Binder design against the P27 family phage terminase small subunit from Desulfosarcinaceae

Target sequence (possibly a single domain of the protein): MKPNPKWHKETTQFFKTLHQTWQFPDDEQRVVMATCQNLDLFWKATDQIEQAGMTFVTEAGLVRKHPACEIAKNAWAGFLAGCRLLGICQPEPDPKRGVGRPPGPGKQFAR

Starting minibinder: MTLRERFLAFTPEQQRIAREMVREFKKNGKLSFKTMLKTANLYERMSQEDQDIHFDILLAGVQ

Predicted complex (target, then binder):
Amino acid sequence: MKPNPKWHKETTQFFKTLHQTWQFPDDEQRVVMATCQNLDLFWKATDQIEQAGMTFVTEAGLVRKHPACEIAKNAWAGFLAGCRLLGICQPEPDPKRGVGRPPGPGKQFAR
Amino acid sequence: MTLRERFLAFTPEQQRIAREMVREFKKNGKLSFKTMLKTANLYERMSQEDQDIHFDILLAGVQ
């Protein structure tokens, strides 16, 4: 499974950490990719918010919300839902960072 | 209700995780792998409306 080359670097890092931590069966690969796509939208939207600000005040005193705020919210919700579908939402997940750790029995055996 | 009033109505766990997200985002410019998965666990037990409010609190806090 290869990360999308257009992904934000934080999305790619999450994808790599995810596959270093767990082994996902073929029928979950689409969920993995959708989960990472939502995370990617989240990071790109937060970059836009950081650059443009979440709100600004016009000379008339109107507060305007940046459209990327809703994109980030929806993408974050989709990302977290994907994590739940993958069964990786442990209160204290203990993924070992680093290459070479064997895939654990993981979320699949807890069925 | 204000975002502060809504935050104070959340459980201690919901408040703690929101504070952790804000702290990590402001300090590191990103969220850790562990924090993202803890938030997913938390949201599993929340309504969509509460999830939206929780996210709004994050955005307001990192401003």
């Amino acid at each position: 499974m290869k990360p999308n080359p257009k992904w934000h670097k934080e999305t790619t890092q999450f994808f790599k950490t995810l596959h270093q931590t767990w082994q996902f069966p073929d029928d979950e690969q689409r969920v993995v990719m959708a989960t990472c796509q939502n995370l990617d939208l989240f990071w790109k939207a937060t970059d836009q918010i950081e650059q443009a600000g979440m709100t600004f005040v016009t000379e008339a005193g109107l507060v305007r919300k940046h459209p990327a705020c809703e994109i980030a919210k929806n993408a974050w919700a989709g990302f977290l839902a994907g994590c739940r579908l993958l069964g990786i939402c442990q209160p204290e997940p203990d993924p070992k960072r680093g290459v070479g750790r064997p895939p654990g029995p993981g979320k699949q055996f807890a069925r | 209700m204000t975002l502060r009033e809504r935050f104070l109505a959340f459980t201690p766990e919901q408040q703690r995780i929101a504070r952790e997200m804000v702290r990590e985002f402001k300090k590191n410019g990103k969220l850790s792998f562990k924090t993202m998965l803890k938030t997913a666990n938390l949201y599993e037990r929340m309504s969509q409306e509460d999830q939206d409010i929780h996210f709004d609190i994050l955005l307001a806090g990192v401003q």

All structures and effects on binding described here are computed predictions, not measurements.

1. A40R replaces a helix 3 alanine of the binder that rests against target L80. The modelled interface deteriorates sharply, and the starting design stays. The arginine reaches target C83, R84, I88 and C89 and hydrogen-bonds to the I88 backbone, but its bulk and its charge near R84 probably outweigh these gains.

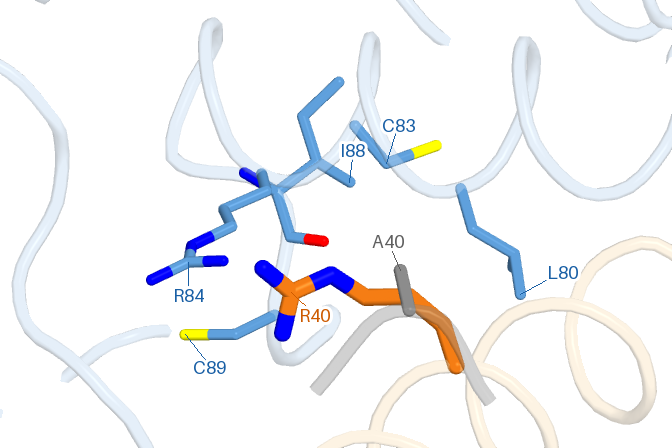
A40R near target L80, C83, R84, I88 and C89, with the old side chain gray, the new one orange and target residues blue. Throughout, dashed lines are the polar contacts of just the one model drawn; the discussion ignores those that don't recur across predictions.

2. K30I/N41T changes a loop lysine beside target E10 and a helix 3 asparagine against target Q90 and P91. Predicted affinity decreases, so both are dropped. I30 adds target W43, while T41 hydrogen-bonds to the Q90 backbone but leaves P91. Removing a positive charge near E10 may contribute, though the two effects cannot be separated.

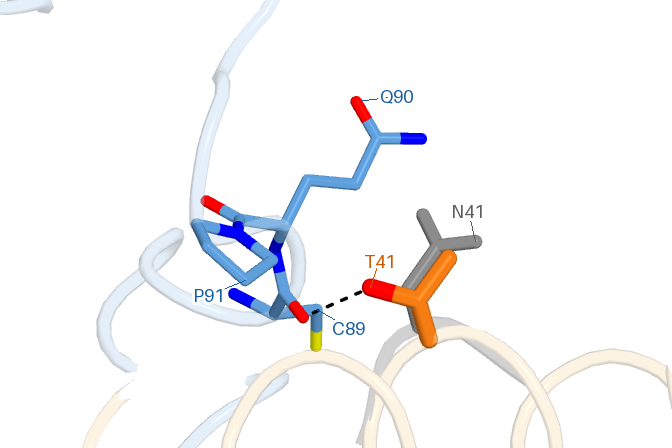
N41T with target C89, Q90 and P91.

3. L31T/K34R alters a loop leucine touching target W43 and W76 and a helix 3 lysine touching target P93. The pair is expected to hurt and is not kept. R34 retains P93, but T31 loses W76, suggesting that a short, polar side chain covers the tryptophans poorly.

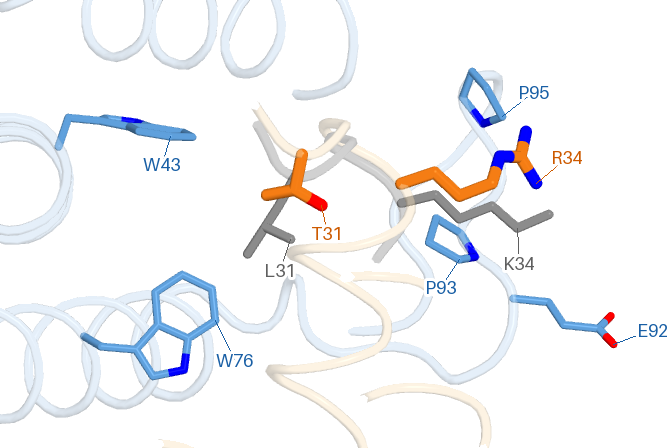
L31T/K34R with target W43, W76, E92, P93 and P95.

4. F33M exchanges a helix 3 phenylalanine lying among target F14, T17, L18 and W22. The modelled interface improves, making this the best design so far. Methionine meets the same residues, so its contacts do not explain the gain; a flexible chain may simply fit this mostly nonpolar patch more easily than a rigid ring.

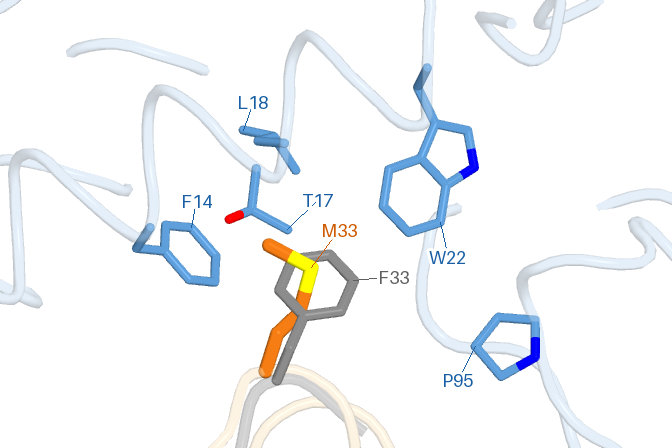
F33M with target F14, T17, L18, W22 and P95.

5. Y43W/D52A replaces a helix 3 tyrosine on target L80 and a helix 4 aspartate against target K73. Predicted affinity increases, and both substitutions are carried forward. The binder's new tryptophan spans target W76, A77 and L80, plausibly burying more nonpolar surface. A52 only grazes K73, and binder D56 forms a salt bridge with target K65.

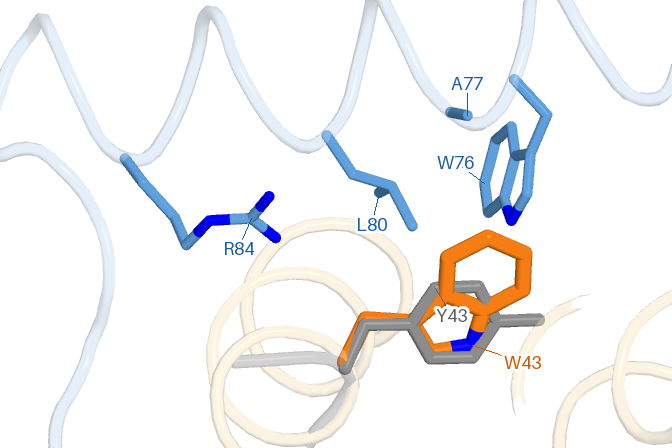
Y43W with target W76, A77, L80 and R84.

6. T39A shortens a helix 3 threonine that sits against target W76 and L80. This is predicted to destabilize the complex greatly and is discarded. Alanine hardly reaches either residue, probably leaving a gap in the middle of the interface.

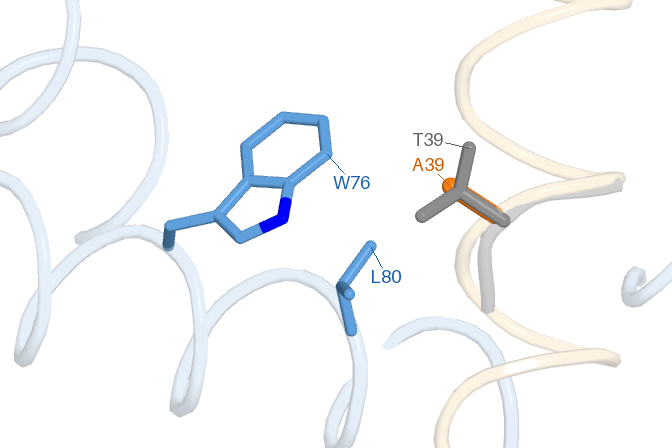
T39A with target W76 and L80.

7. A52D restores aspartate where the binder's alanine skims target K73. Predicted affinity is essentially unchanged, and A52 stays. D52 forms a salt bridge with K73 while the one between binder D56 and target K65 disappears, perhaps an even trade. This points to Y43W as the source of the gain in variant 5.

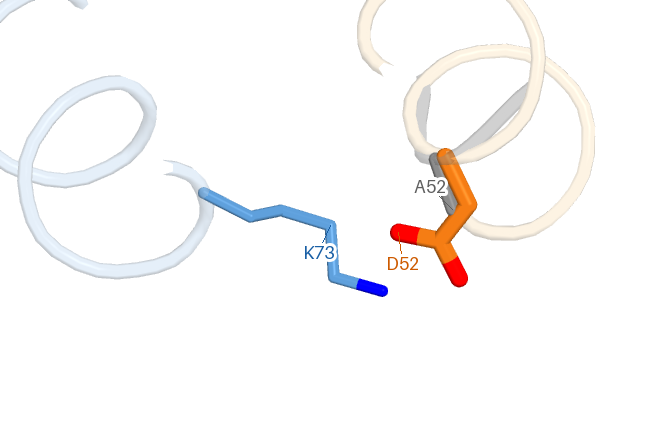
A52D with target K73.

8. W43L/L59G shrinks the binder tryptophan covering target W76, A77 and L80, and the helix 4 leucine touching target I49, M54 and C69. The modelled interface deteriorates severely, and neither is retained. The binder can no longer be placed reliably, so new contacts are unknown. Stripping nonpolar bulk from both sites is a likely cause, and glycine may also loosen the helix.

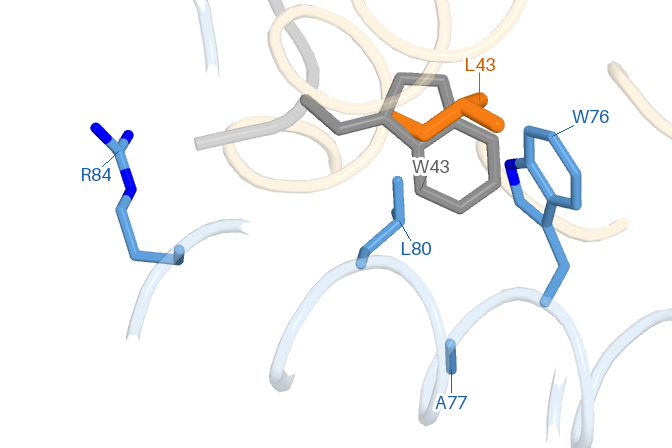
W43L with target W76, A77, L80 and R84.

9. T39A/A60L again trims the threonine on target W76 and L80, and enlarges a helix 4 alanine at the edge of target M54. The combination is expected to hurt, though less than T39A alone, and is set aside. A39 again falls short of its neighbors, and L60 finds no consistent partner. New contacts from binder F25 to target F42 and T46, and from binder L58 to W76, may partly compensate.

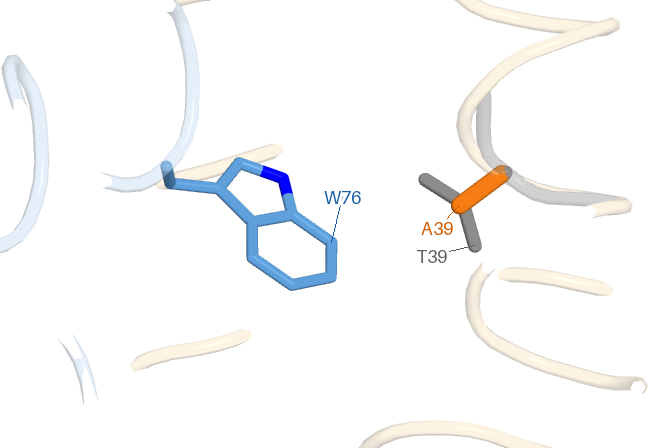
T39A with target W76, the old binder laid onto the new pose.

10. T39S removes just a methyl group from the same threonine against target W76 and L80. Predicted affinity falls steeply, so T39 remains. Serine keeps the hydroxyl yet makes as little contact as alanine, implying that threonine's branched shape is what matters.

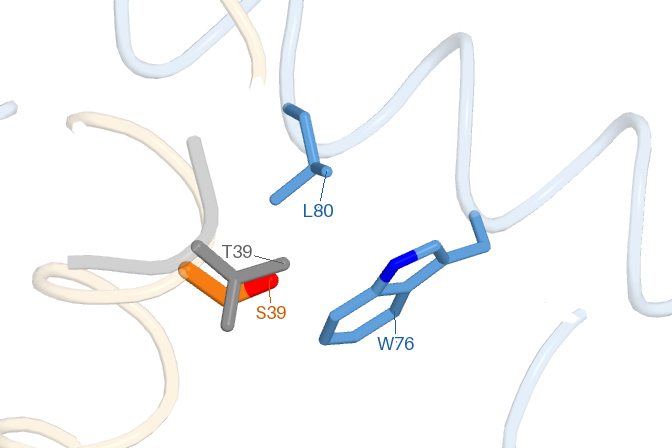
T39S with target W76 and L80.

11. E44Y/F55D changes a helix 3 glutamate beside target R84 and a helix 4 phenylalanine set among target F42, A72, K73 and W76. The variant is predicted to destabilize the complex strongly and is not adopted. Y44 adds target C89, but D55 loses F42 and A72, and binder T39 and W43 both leave W76. A charge in this largely nonpolar site is a plausible cause, though losing the acid near R84 could also matter.

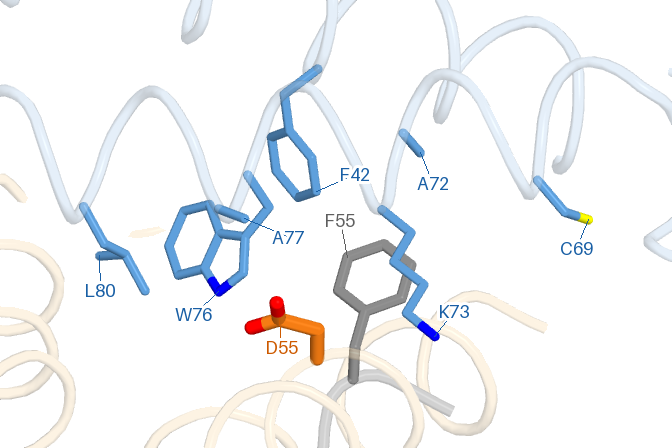
F55D with target F42, C69, A72, K73, W76, A77 and L80.

12. M21L/L58M swaps a helix 2 methionine that now only brushes target W76 and a helix 4 leucine with no consistent target contact. The modelled interface improves, and this becomes the best design so far. L21 settles against W76, M58 reaches both W76 and target F42, and binder F25 and L31 also gain F42. Fuller enclosure of these aromatic rings probably helps, but neither substitution can be credited alone.

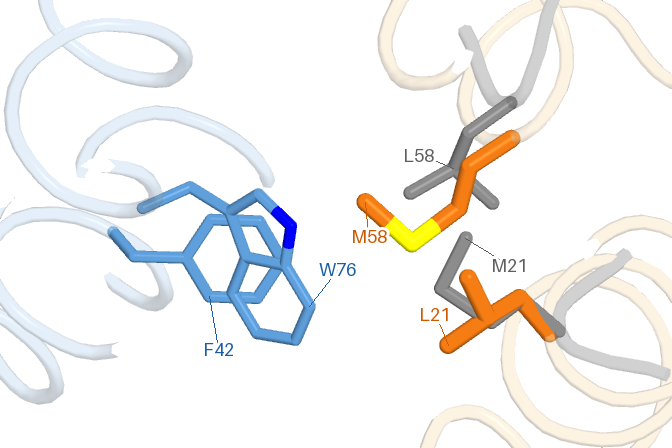
M21L/L58M with target F42 and W76.

13. L31Q/A52V replaces the loop leucine, now against target F42, W43 and W76, and the alanine near target K73. Predicted affinity decreases greatly, and both are left behind. V52 contacts K73, but Q31 loses W76 and scarcely meets the other rings. Together with variant 3, this suggests that position 31 needs a hydrophobic side chain.

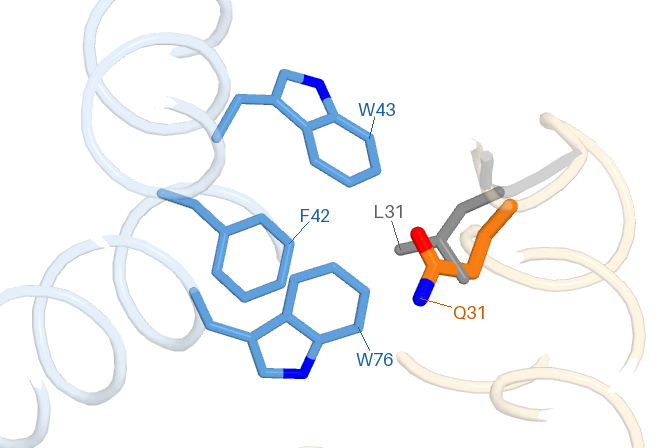
L31Q with target F42, W43 and W76.

14. L37M/N41L alters a helix 3 leucine touching target W22, C83, I88 and C89, and the asparagine that now hydrogen-bonds to the C89 backbone. The modelled interface is about as good as before, and the pair is not carried forward. M37 loses W22, while L41 keeps C89 without the hydrogen bond. This edge seems to tolerate some change, unless opposing effects cancel.

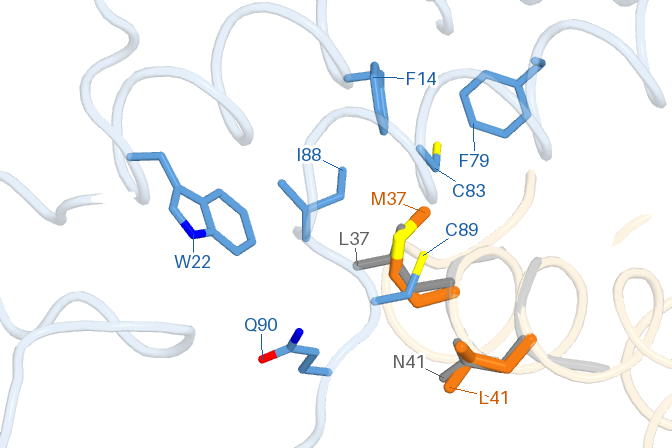
L37M/N41L with target F14, W22, F79, C83, I88, C89 and Q90.

15. L21M/N41H reverts the leucine on target W76 and replaces the asparagine bonded to target C89. The modelled interface deteriorates, so L21 and N41 stay. M21 still meets W76, but H41 drifts from C89 and binder L31 loses target F42. Weaker packing at either site could be responsible, since variant 14 lost the hydrogen bond without an overall cost.

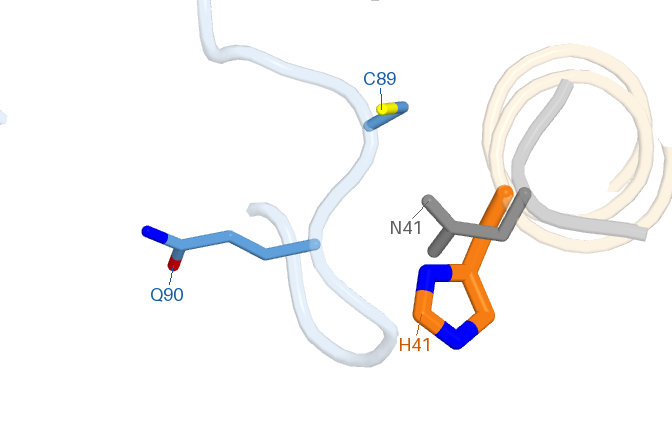
N41H with target C89 and Q90.

16. M36L/A40K changes a helix 3 methionine among target F14, W76 and F79, and the alanine on target L80 whose backbone hydrogen-bonds to target R84. The pair is expected to hurt badly and is discarded. No dependable binding arrangement emerges. As with A40R, a long, positive side chain probably suits position 40 poorly, although branching at position 36 may add to the damage.

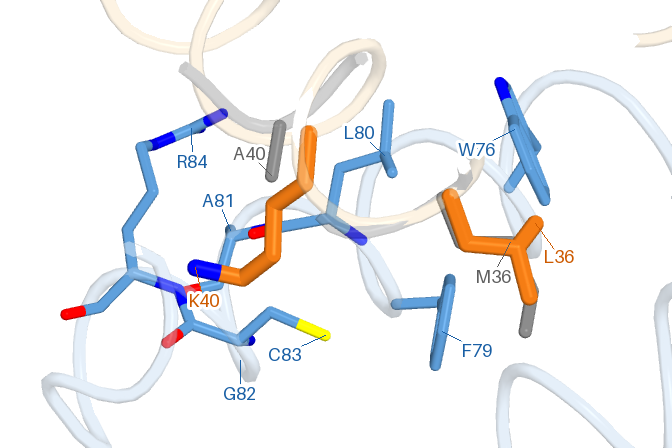
M36L/A40K with target W76, F79, L80, A81, G82, C83 and R84, the variant laid onto the earlier design's pose.

The best design overall is variant 12, carrying M21L/F33M/Y43W/D52A/L58M. Its interface is confidently predicted and much improved over the starting model.

Final sequence: MTLRERFLAFTPEQQRIARELVREFKKNGKLSMKTMLKTANLWERMSQEDQAIHFDIMLAGVQ

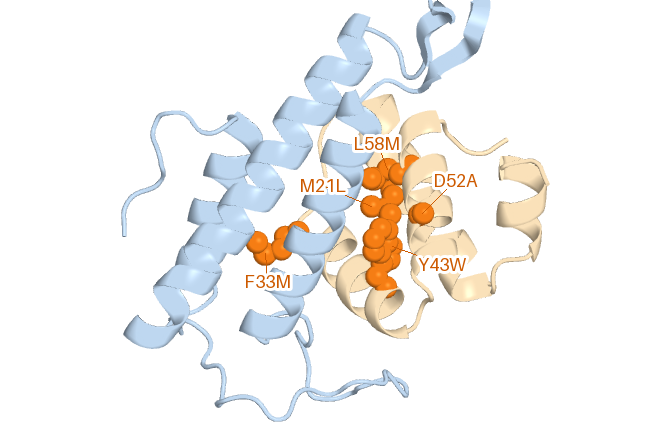
The final complex, with the target pale blue, the binder pale orange and side chains that differ from the start as orange spheres.

The predictions favor close, largely nonpolar packing around target W76 and its neighbors F42, W43 and L80. On the binder, this means branched threonine at 39, tryptophan at 43, and hydrophobic side chains such as L21, F25, L31, F55 and M58. Binder M33, M36 and L37 extend the interface toward target F14, W22 and I88, with methionine preferred over phenylalanine at 33, while L59 covers target M54. Position 40 appears to need a small residue, and a salt bridge from 52 brings no net predicted benefit. The models argue against shrinking 39 or placing a long, positive side chain at 40. On the evidence of paired substitutions only, they also disfavor polar residues at 31, an acid at 55, and cutting back 43 and 59 together.